Biochemist: Our target is a response regulator transcription factor from Actinomycetes, or possibly one domain of it. Its sequence is: MRLLEHVHDRRTRDDAAADRLSGQEAKVVTRVARGWTNNEVAADLNLSLSTVKTHLGRIQDKLSLRNRVEIAAWAWEHGIVR

The starting binder is an antibody Fv: VH: QVQLQESGPGLVKPSETLSLTCTVSGGSISNSDDSWGWIRQPPGKGLEWIGSIDAKGNADYNPSLKSRVTISVDTSKNQFSLKMNSMTAADTAVYYCARIEIVERRGGEVAYADFFGYWGQGTLVTVSS VL: QSALTQPPSVSGAPGQRVAISCTGSSADIGAANKVHWYQQLPRTAPKLLIYGNNKRPSGVPDRFSGSQSGTSASLVITGLQPEDEADYFCQSLDDDTDYLVFGTGTKVTVL

Backbone model:
């Protein structure tokens, strides 16, 4: 058995994974994955901090993720950010 | 324990600007985690969210009102304010201020922060020609 | 959709059960979305009645209960009492618009 040289291209977006998020949740995830704070996300998206935090809570529920580090890792693994 | 009180004029002429202030007591706006909202209710009608703001000045707005609404915060006075331009008879309503509540999971992560636990008494604003 | 749909009115005799539905799009109400309920007595400010689909704040009697399934939520009042005659509003945060959307309101009449 030869080892396969196939490596999943991290630039390839996983459309099925992306479809689990709403449009606004996807905007929050991409910014969190690039290391933005909640206040930076709020300012950039023209949202209050409470709305940003609510989106993060919903993302964690939908994806069974525990915190923002896991959200960022998920986003990179699934090609949500490139 | 937290109390909110609306203040401002009860009568506004058509085309003029409404200015309302909400004064918070028994709590502090300067806590960066809290958000504060404005909601209105035309007589005999339902509730309409106008917008919300946090202590850092990040605001979000009802898309149908955004072009003529500004919400601001003054943490030194423990107040937040509503300015609504170009008032018409359709803007006659009771205006409420309210605090958005935060629910946390075990471990302190926010689960949701999208509802209003403390409301002011409301102030009737009539737009009269 | 700019509002959650509720029946305009429901009625019941004292001691009976009434239910109020609240429906919206999947962006308004869904598995991760929470629905909240407010009671508004005549000529007063709304008061938080239920939050997070089914949680009662301190001081709200256990005859009030909430639930959520699919794109619908429900408020149930058991043991209906004359003081329950009020308007009831559901509310959620819409995932697509970031609009804090209220329901159209339901008047509960105690016969």
């Amino acid at each position: 058995m030869r080892l396969l040289e196939h490596v999943h291209d991290r630039r390839t977006r996983d459309d099925a994974a992306a479809d689990r998020l709403s449009g606004q949740e996807a905007k929050v995830v991409t910014r969190v994955a690039r290391g933005w704070t909640n206040n930076e996300v709020a300012a950039d998206l023209n949202l209050s901090l409470s709305t940003v935090k609510t989106h993060l809570g919903r993302i964690q529920d939908k994806l069974s993720l525990r915190n923002r580090v896991e959200i960022a890792a998920w986003a990179w693994e699934h090609g949500i950010v490139r | 324990q937290v109390q909110l009180q609306e203040s401002g004029p009860g009568l506004v002429k058509p085309s003029e600007t409404l200015s309302l202030t909400c004064t918070v007591s028994g709590g502090s706006i300067s806590n960066s985690d809290d958000s504060w909202g404005w909601i209105r209710q035309p007589p005999g009608k339902g509730l309409e969210w106008i917008g919300s703001i946090d202590a850092k000045g990040n605001a979000d707005y009802n898309p149908s009102l955004k072009s003529r609404v500004t919400i601001s915060v003054d943490t030194s006075k423990n107040q937040f304010s509503l300015k609504m331009n170009s008032m018409t008879a359709a803007d006659t309503a009771v205006y409420y201020c309210a605090r958005i509540e935060i629910v946390e999971r075990r471990g302190g992560e926010v689960a949701y922060a999208d509802f209003f636990g403390y409301w002011g008494q409301g102030t009737l604003v009539t737009v009269s020609s | 959709q700019s509002a959650l749909t509720q029946p305009p009115s429901v009625s019941g005799a004292p001691g009976q059960r009434v239910a109020i539905s609240c429906t919206g799009s999947s962006a308004d109400i869904g598995a991760a979305n929470k629905v909240h309920w407010y009671q508004q007595l005549p000529r007063t400010a709304p008061k938080l009645l239920i939050y997070g689909n089914n949680k009662r704040p301190s001081g709200v009697p256990d005859r009030f209960s909430g639930s959520q399934s699919g794109t619908s939520a429900s408020l149930v009042i058991t043991g209906l009492q004359p003081e329950d005659e009020a308007d009831y509003f559901c509310q959620s945060l819409d995932d697509d618009t970031d609009y804090l959307v209220f329901g159209t309101g339901t008047k509960v009449t105690v016969l």

Where does it sit?

Structural biologist: On a mostly helical surface. All structures and binding verdicts here come from computed predictions, not measurements. With each chain numbered sequentially, the heavy-chain loops mainly cover target Leu47 through Thr54 and reach Asp61, while the light-chain loops face target Gln24, His55, Arg58 and Lys62. Each variant is compared with the parent sequence, meaning the best design so far.

Biochemist: Is binding preserved in the variant with heavy-chain p.Ser35Lys and p.Ala113Leu?

Structural biologist: No, predicted binding is greatly reduced. Heavy-chain Ser35 in CDR-H1 hydrogen-bonds to target Ser50, and Ala113 in CDR-H3 rests against the same serine while its backbone bonds to target Thr54. Larger side chains may crowd this spot, but the variant has no reliable placement to inspect.

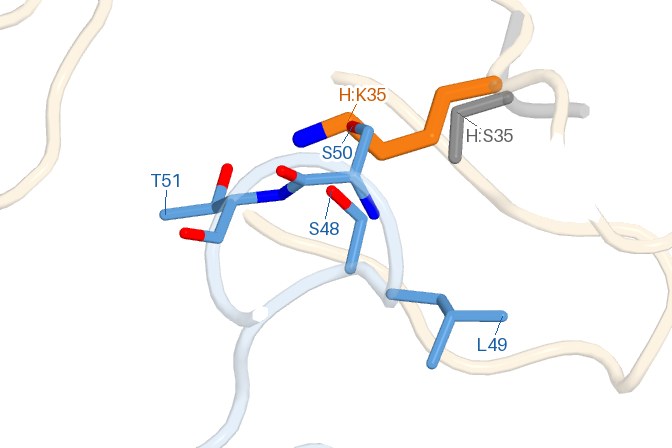
Heavy-chain p.Ser35Lys near target Ser50, with the old side chain gray, the new one orange and target residues blue. Throughout, dashed lines are the polar contacts of just the one model drawn; the discussion ignores those that don't recur across predictions.

Biochemist: Should heavy-chain p.Tyr112Leu with light-chain p.Asp95Gln and p.Asp98Tyr go into affinity maturation?

Structural biologist: No; they are predicted to undermine binding severely, leaving the docking uncertain. In the parent's CDR-L3, Asp95 forms salt bridges with target Arg58 and Lys62, and Asp98 hydrogen-bonds to target Gln24 and His55. Heavy-chain Tyr112 only grazes target Thr54, so the lost carboxylates are the likelier cause.

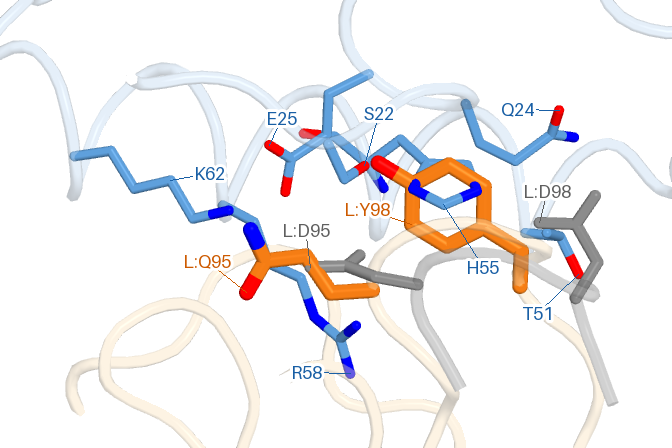
Light-chain p.Asp98Tyr and p.Asp95Gln, overlaid on the parent pose, with target Gln24, His55, Arg58 and Lys62.

Biochemist: Do heavy-chain p.Asp33Glu and p.Ala59Val with light-chain p.Asp98Tyr leave binding intact?

Structural biologist: No, modelled binding is badly impaired, and no dependable arrangement emerges. Heavy-chain Asp33 pairs with target Lys53, while Ala59 skims target Asn46 through Ser48. Glutamate keeps the charge, whereas tyrosine replaces a compact acid with a bulky ring. That looks more disruptive, though nothing isolates it.

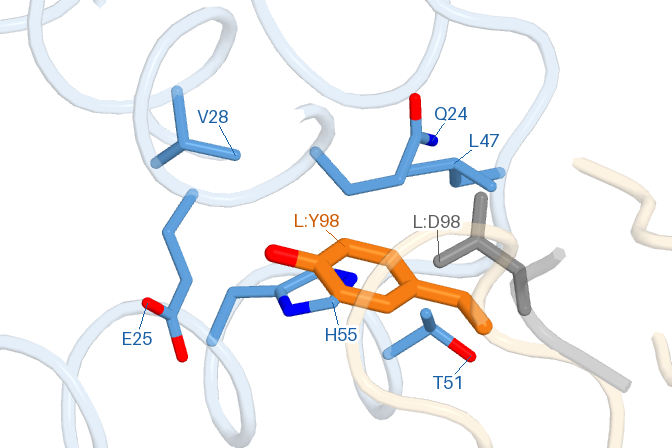
Light-chain p.Asp98Tyr, overlaid on the parent pose, with target Gln24, Leu47, Thr51 and His55.

Biochemist: In which direction do heavy-chain p.Asn58Tyr and p.Phe115His with light-chain p.Ala32Gly push binding?

Structural biologist: Sharply downward in the prediction, with no trustworthy pose. Heavy-chain Asn58 in CDR-H2 lies against target Ala42, and light-chain Ala32 in CDR-L1 against target Arg58 and Lys62. Heavy-chain Phe115 has no consistent target contact but might support its loop. Any of these mutations could be responsible.

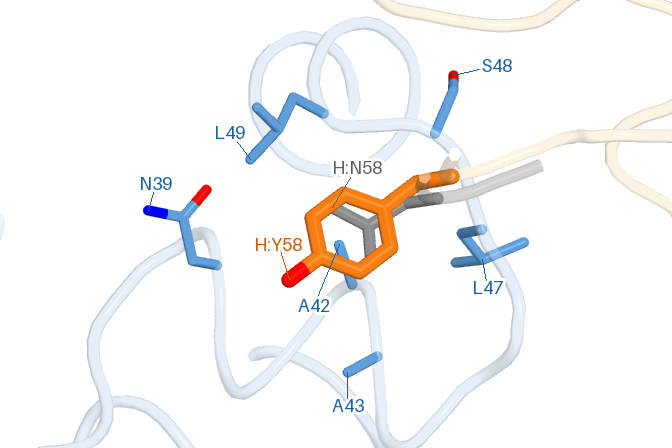
Heavy-chain p.Asn58Tyr with target Ala42, Ala43 and Leu47.

Biochemist: Verdict on heavy-chain p.Asp114Glu with light-chain p.Asp98Ser?

Structural biologist: Detrimental to predicted binding. Light-chain Ser98 keeps the hydrogen bonds to target Gln24 and His55 but loses the packing against Gln24, Leu47 and Thr51. Heavy-chain Glu114 trades the salt bridge with target Arg58 for hydrogen bonds to Ser50 and Thr51, and heavy-chain Ala113 loses its contacts. The longer acid may rearrange CDR-H3, and a new bridge from heavy-chain Glu104 to target Lys53 does not compensate.

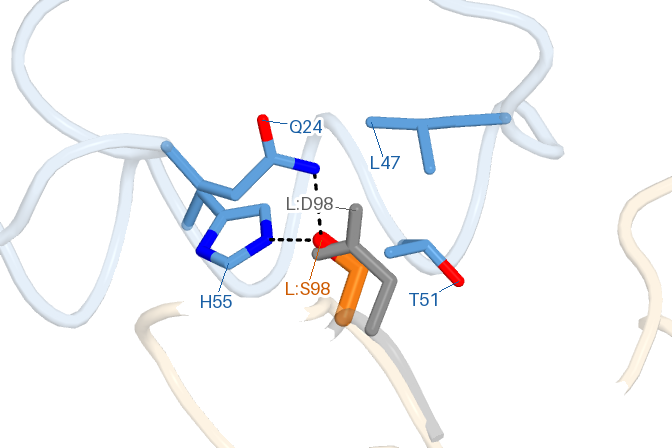
Light-chain p.Asp98Ser with target Gln24, Leu47, Thr51 and His55.

Biochemist: Sort heavy-chain p.Ser32Thr with light-chain p.Asp98Tyr: stronger binder, weaker binder or no change?

Structural biologist: A much weaker predicted binder, without a settled position. Heavy-chain Ser32 makes no lasting target contact and its mutation is mild, so suspicion falls on light-chain Tyr98. The niche between target Gln24 and His55 probably suits a short polar side chain better.

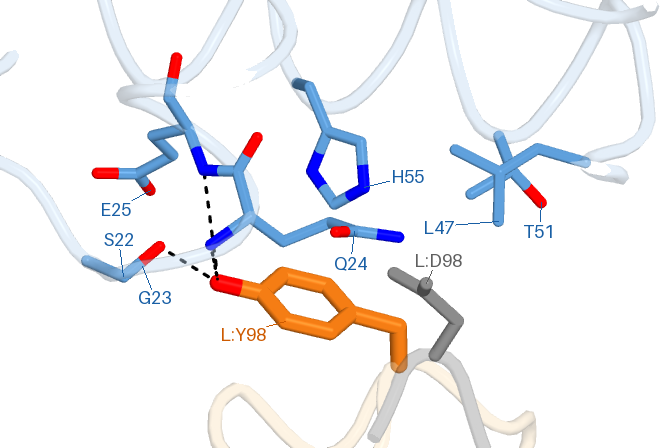
Light-chain p.Asp98Tyr with target Gln24, Thr51 and His55.

Biochemist: Is binding preserved with heavy-chain p.Asp33Trp, p.Asn58Ile and p.Ala113Leu?

Structural biologist: No, computed binding falls steeply, and the new contacts cannot be read reliably. Tryptophan removes the charge that pairs with target Lys53, isoleucine puts a branched hydrocarbon by target Ala42, and leucine again adds bulk by target Ser50. Their effects cannot be separated.

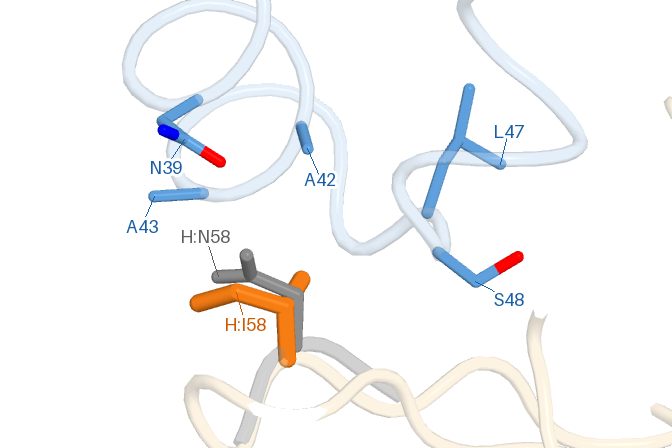
Heavy-chain p.Asn58Ile, overlaid on the parent pose, with target Ala42, Ala43 and Leu47.

Biochemist: Should heavy-chain p.Ser35Leu, p.Lys56Glu and p.Ala113Lys go into affinity maturation?

Structural biologist: No; they are expected to weaken binding greatly, and the complex is poorly defined. Heavy-chain Lys56 only brushes target Asn39, though its charge reversal may matter. Leucine cannot make serine's side-chain hydrogen bond, and both positions flanking target Ser50 grow again, which suggests crowding.

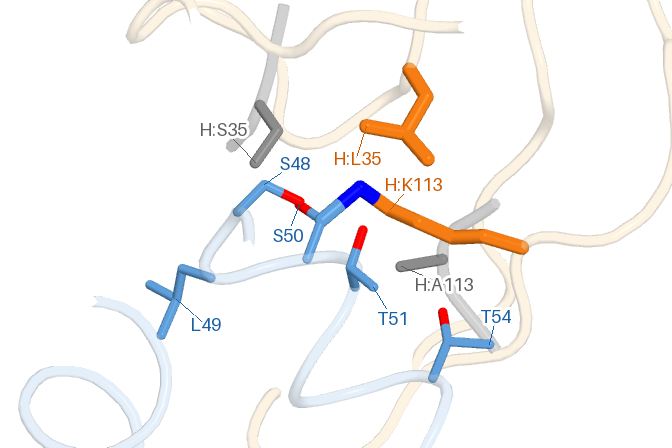
Heavy-chain p.Ala113Lys and p.Ser35Leu with target Ser50 and Thr54.

Biochemist: Does heavy-chain p.Tyr112Phe with light-chain p.Asn33Ser and p.Leu93Tyr leave binding intact?

Structural biologist: Yes, and predicted binding improves, so all three enter the parent sequence. Light-chain Leu93 lies against target Thr54 and Arg58; Tyr93 instead spans Thr51, Thr54 and His55 and hydrogen-bonds to His55. A ring with a polar tip plausibly suits that patch. Light-chain Ser33 largely withdraws from target Arg58, and heavy-chain Phe112 stays peripheral. Elsewhere, light-chain Lys34 gains a salt bridge with target Asp61, while heavy-chain Asp114 loses its bridge with target Arg58. The gain belongs to the combination.

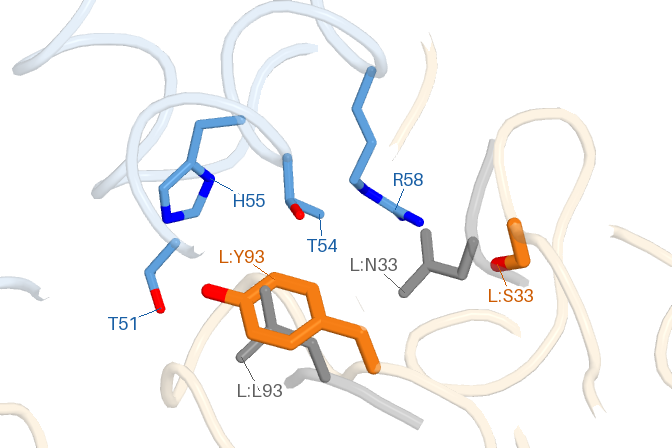
Light-chain p.Leu93Tyr and p.Asn33Ser with target Thr51, Thr54, His55 and Arg58.

Biochemist: In which direction do heavy-chain p.Asn58Ser and p.Ala59Gln push binding?

Structural biologist: Far downward, as modelled. Heavy-chain Asn58 now rests on target Ala42 and Ala43; the shorter serine leaves both, and Gln59 remains as marginal as alanine. Heavy-chain Ser35 and Asp54 also lose packing on target Ser50 and Leu49, respectively, suggesting that the disturbance spreads.

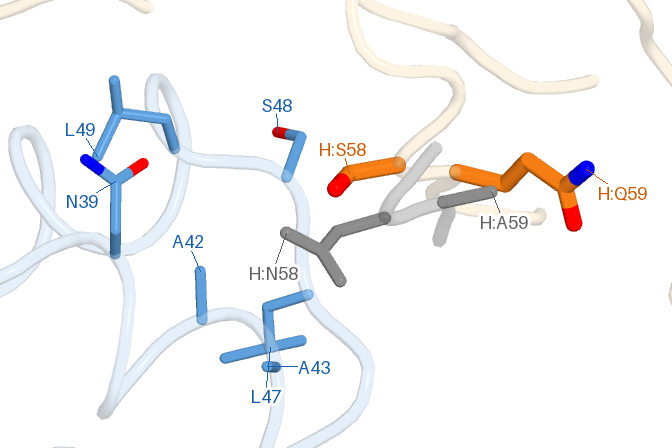
Heavy-chain p.Asn58Ser and p.Ala59Gln with target Ala42, Ala43, Leu47 and Ser48.

Biochemist: Verdict on heavy-chain p.Asn58Asp and p.Ala59Val with light-chain p.Asp95Gly?

Structural biologist: Highly detrimental to computed binding, and the pose shifts. Heavy-chain Asp58 leaves the target alanines for Leu47, and Val59 finds no stable partner. Light-chain Gly95 forfeits the salt bridges with target Arg58 and Lys62. Both chains seem to lose an anchor.

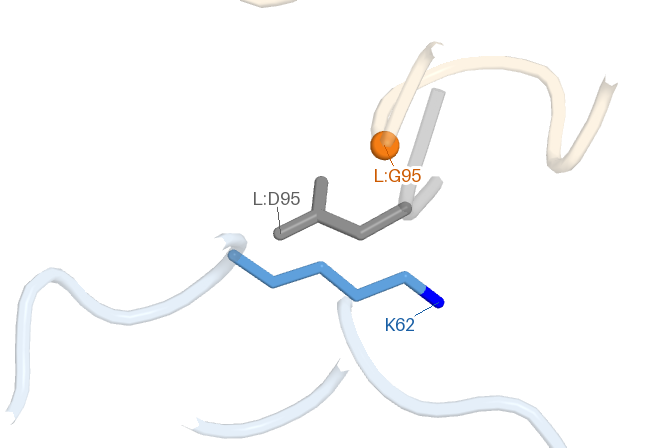
Light-chain p.Asp95Gly near target Lys62, with the parent overlaid on the new pose.

Biochemist: Sort heavy-chain p.Ala113Ile and p.Asp114His with light-chain p.Tyr93Gly: stronger, weaker or unchanged?

Structural biologist: Far weaker by prediction, with no convincing docking. All three parent residues touch target Thr54. Glycine removes the ring that also reaches target His55, while isoleucine and histidine add bulk, so the fit along this helix probably suffers in several ways.

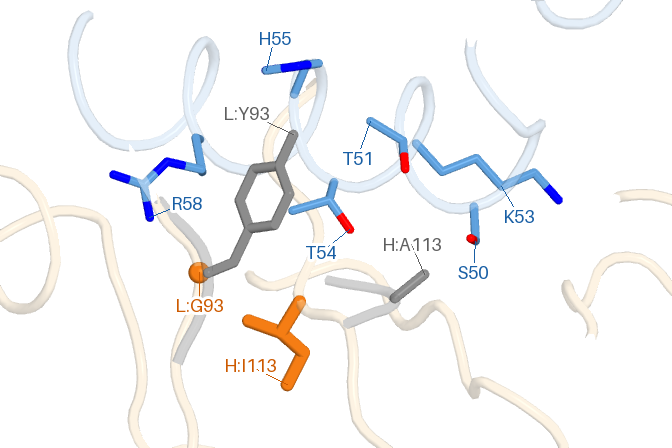
Light-chain p.Tyr93Gly and heavy-chain p.Ala113Ile, overlaid on the parent pose, with target Ser50, Thr54 and His55.

Biochemist: Is binding preserved with heavy-chain p.Ala113Gly and light-chain p.Ala32Asp and p.Asp95Pro?

Structural biologist: No, it is predicted to drop greatly. Heavy-chain Gly113 loses the packing on target Ser50 and the backbone bond to Thr54. Light-chain Pro95 still touches target Arg58 but cannot form salt bridges, and light-chain Asp32 meets target Lys62 and Asp61, risking repulsion from the latter.

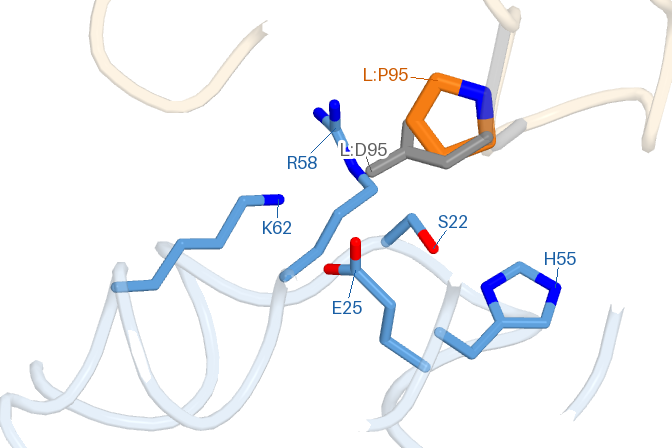
Light-chain p.Asp95Pro with target Ser22, Arg58 and Lys62.

Biochemist: Should heavy-chain p.Val110Thr with light-chain p.Ala32Tyr go into affinity maturation?

Structural biologist: Yes; they boost predicted binding, and both join the parent sequence. Heavy-chain Thr110 keeps valine's contact with target Lys53. Light-chain Tyr32 covers target Asp61 and Lys62, where alanine meets Arg58 and Lys62. Heavy-chain Arg105 and Glu109 also gain hydrogen bonds to target Gln60. Both new side chains combine packing surface with a hydroxyl, which may suit these charged surroundings, but neither is tested alone.

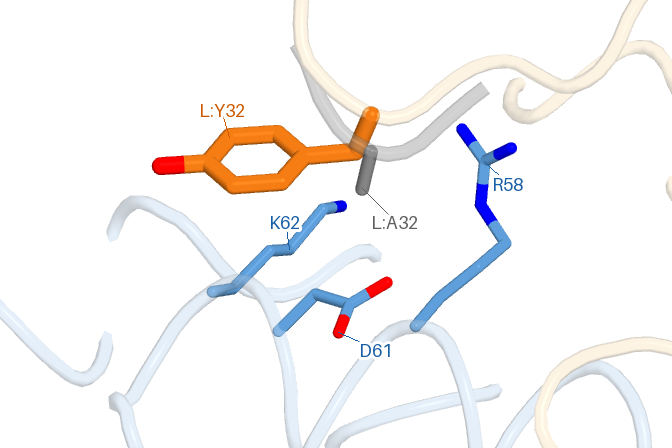
Light-chain p.Ala32Tyr with target Arg58, Asp61 and Lys62.

Biochemist: Does heavy-chain p.Asp33Glu with light-chain p.Tyr32Thr and p.Asp95Tyr leave binding intact?

Structural biologist: No, it severely impairs modelled binding. Heavy-chain Glu33 keeps the bridge to target Lys53, though not the packing there. Light-chain Thr32 retains its neighbours and adds a hydrogen bond to target Arg58. Light-chain Tyr95, however, loses the bridges to target Arg58 and Lys62, probably the main cost, and light-chain Tyr93 slips off target Thr54.

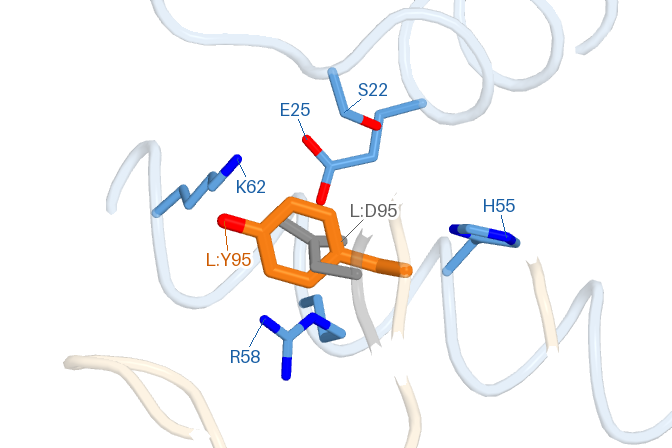
Light-chain p.Asp95Tyr with target Ser22, Arg58 and Lys62.

Biochemist: In which direction do heavy-chain p.Ala111Leu and p.Phe112Tyr push binding?

Structural biologist: Downward, according to the prediction. The old residues only skim target Gly57 and Thr54, and the new ones hold no regular contact, so direct interactions explain little. CDR-H3 may shift: heavy-chain Arg105 loses its hydrogen bonds to target Gly57 and Gln60, although other loop residues gain contacts with target Lys53.

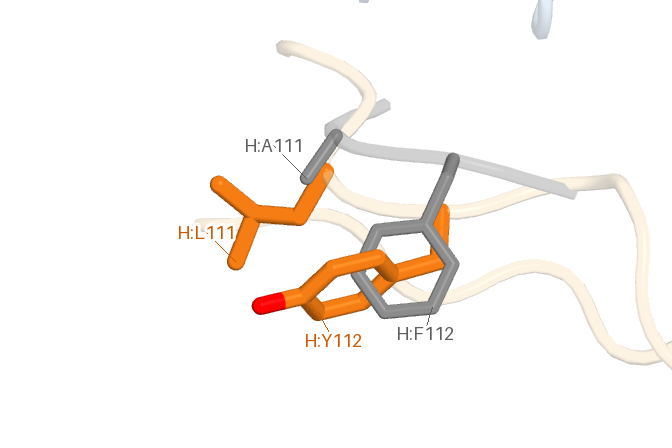
Heavy-chain p.Ala111Leu and p.Phe112Tyr, with no target residue close enough to draw.

Biochemist: Which design is best overall?

Structural biologist: The one carrying heavy-chain p.Val110Thr and p.Tyr112Phe with light-chain p.Ala32Tyr, p.Asn33Ser and p.Leu93Tyr. Its predicted binding is far better than the starting design's, and its interface is confidently modelled. Its sequence is: VH: QVQLQESGPGLVKPSETLSLTCTVSGGSISNSDDSWGWIRQPPGKGLEWIGSIDAKGNADYNPSLKSRVTISVDTSKNQFSLKMNSMTAADTAVYYCARIEIVERRGGETAFADFFGYWGQGTLVTVSS VL: QSALTQPPSVSGAPGQRVAISCTGSSADIGAYSKVHWYQQLPRTAPKLLIYGNNKRPSGVPDRFSGSQSGTSASLVITGLQPEDEADYFCQSYDDDTDYLVFGTGTKVTVL

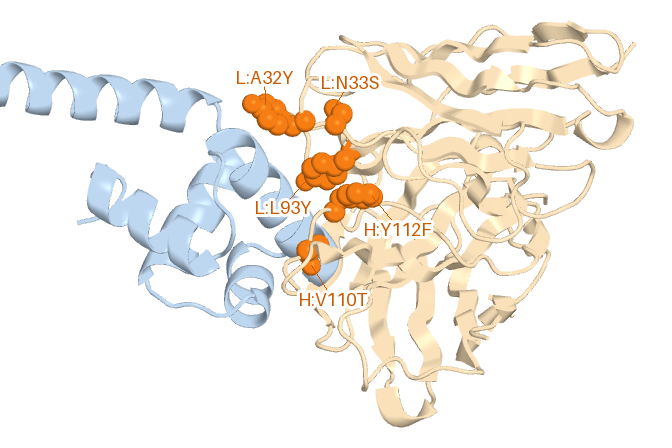
The final complex, with the target pale blue, the binder pale orange and side chains that differ from the start as orange spheres.

Biochemist: What does this target want from a binder?

Structural biologist: Because mutations come in groups, each preference is an inference. On the light chain, the predictions favor Asp95 facing target Arg58 and Lys62, and Asp98 facing target Gln24 and His55. They also favor combinations with light-chain Tyr93 against target Thr51, Thr54 and His55, and light-chain Tyr32 against target Asp61 and Lys62.

On the heavy chain, they favor small Ser35 and Ala113 around target Ser50, and neutral Asn58 against target Ala42 and Ala43. Heavy-chain Asp33 and Arg105 complement the charges of target Lys53 and Asp61. Heavy-chain Asp54 and Asp60, never varied, supply hydrogen bonds around target Ser48 and Leu49.

The predictions argue against adding bulk beside target Ser50, replacing either of those light-chain aspartates or heavy-chain Asn58, and assuming that a CDR-H3 residue with little target contact is free to change.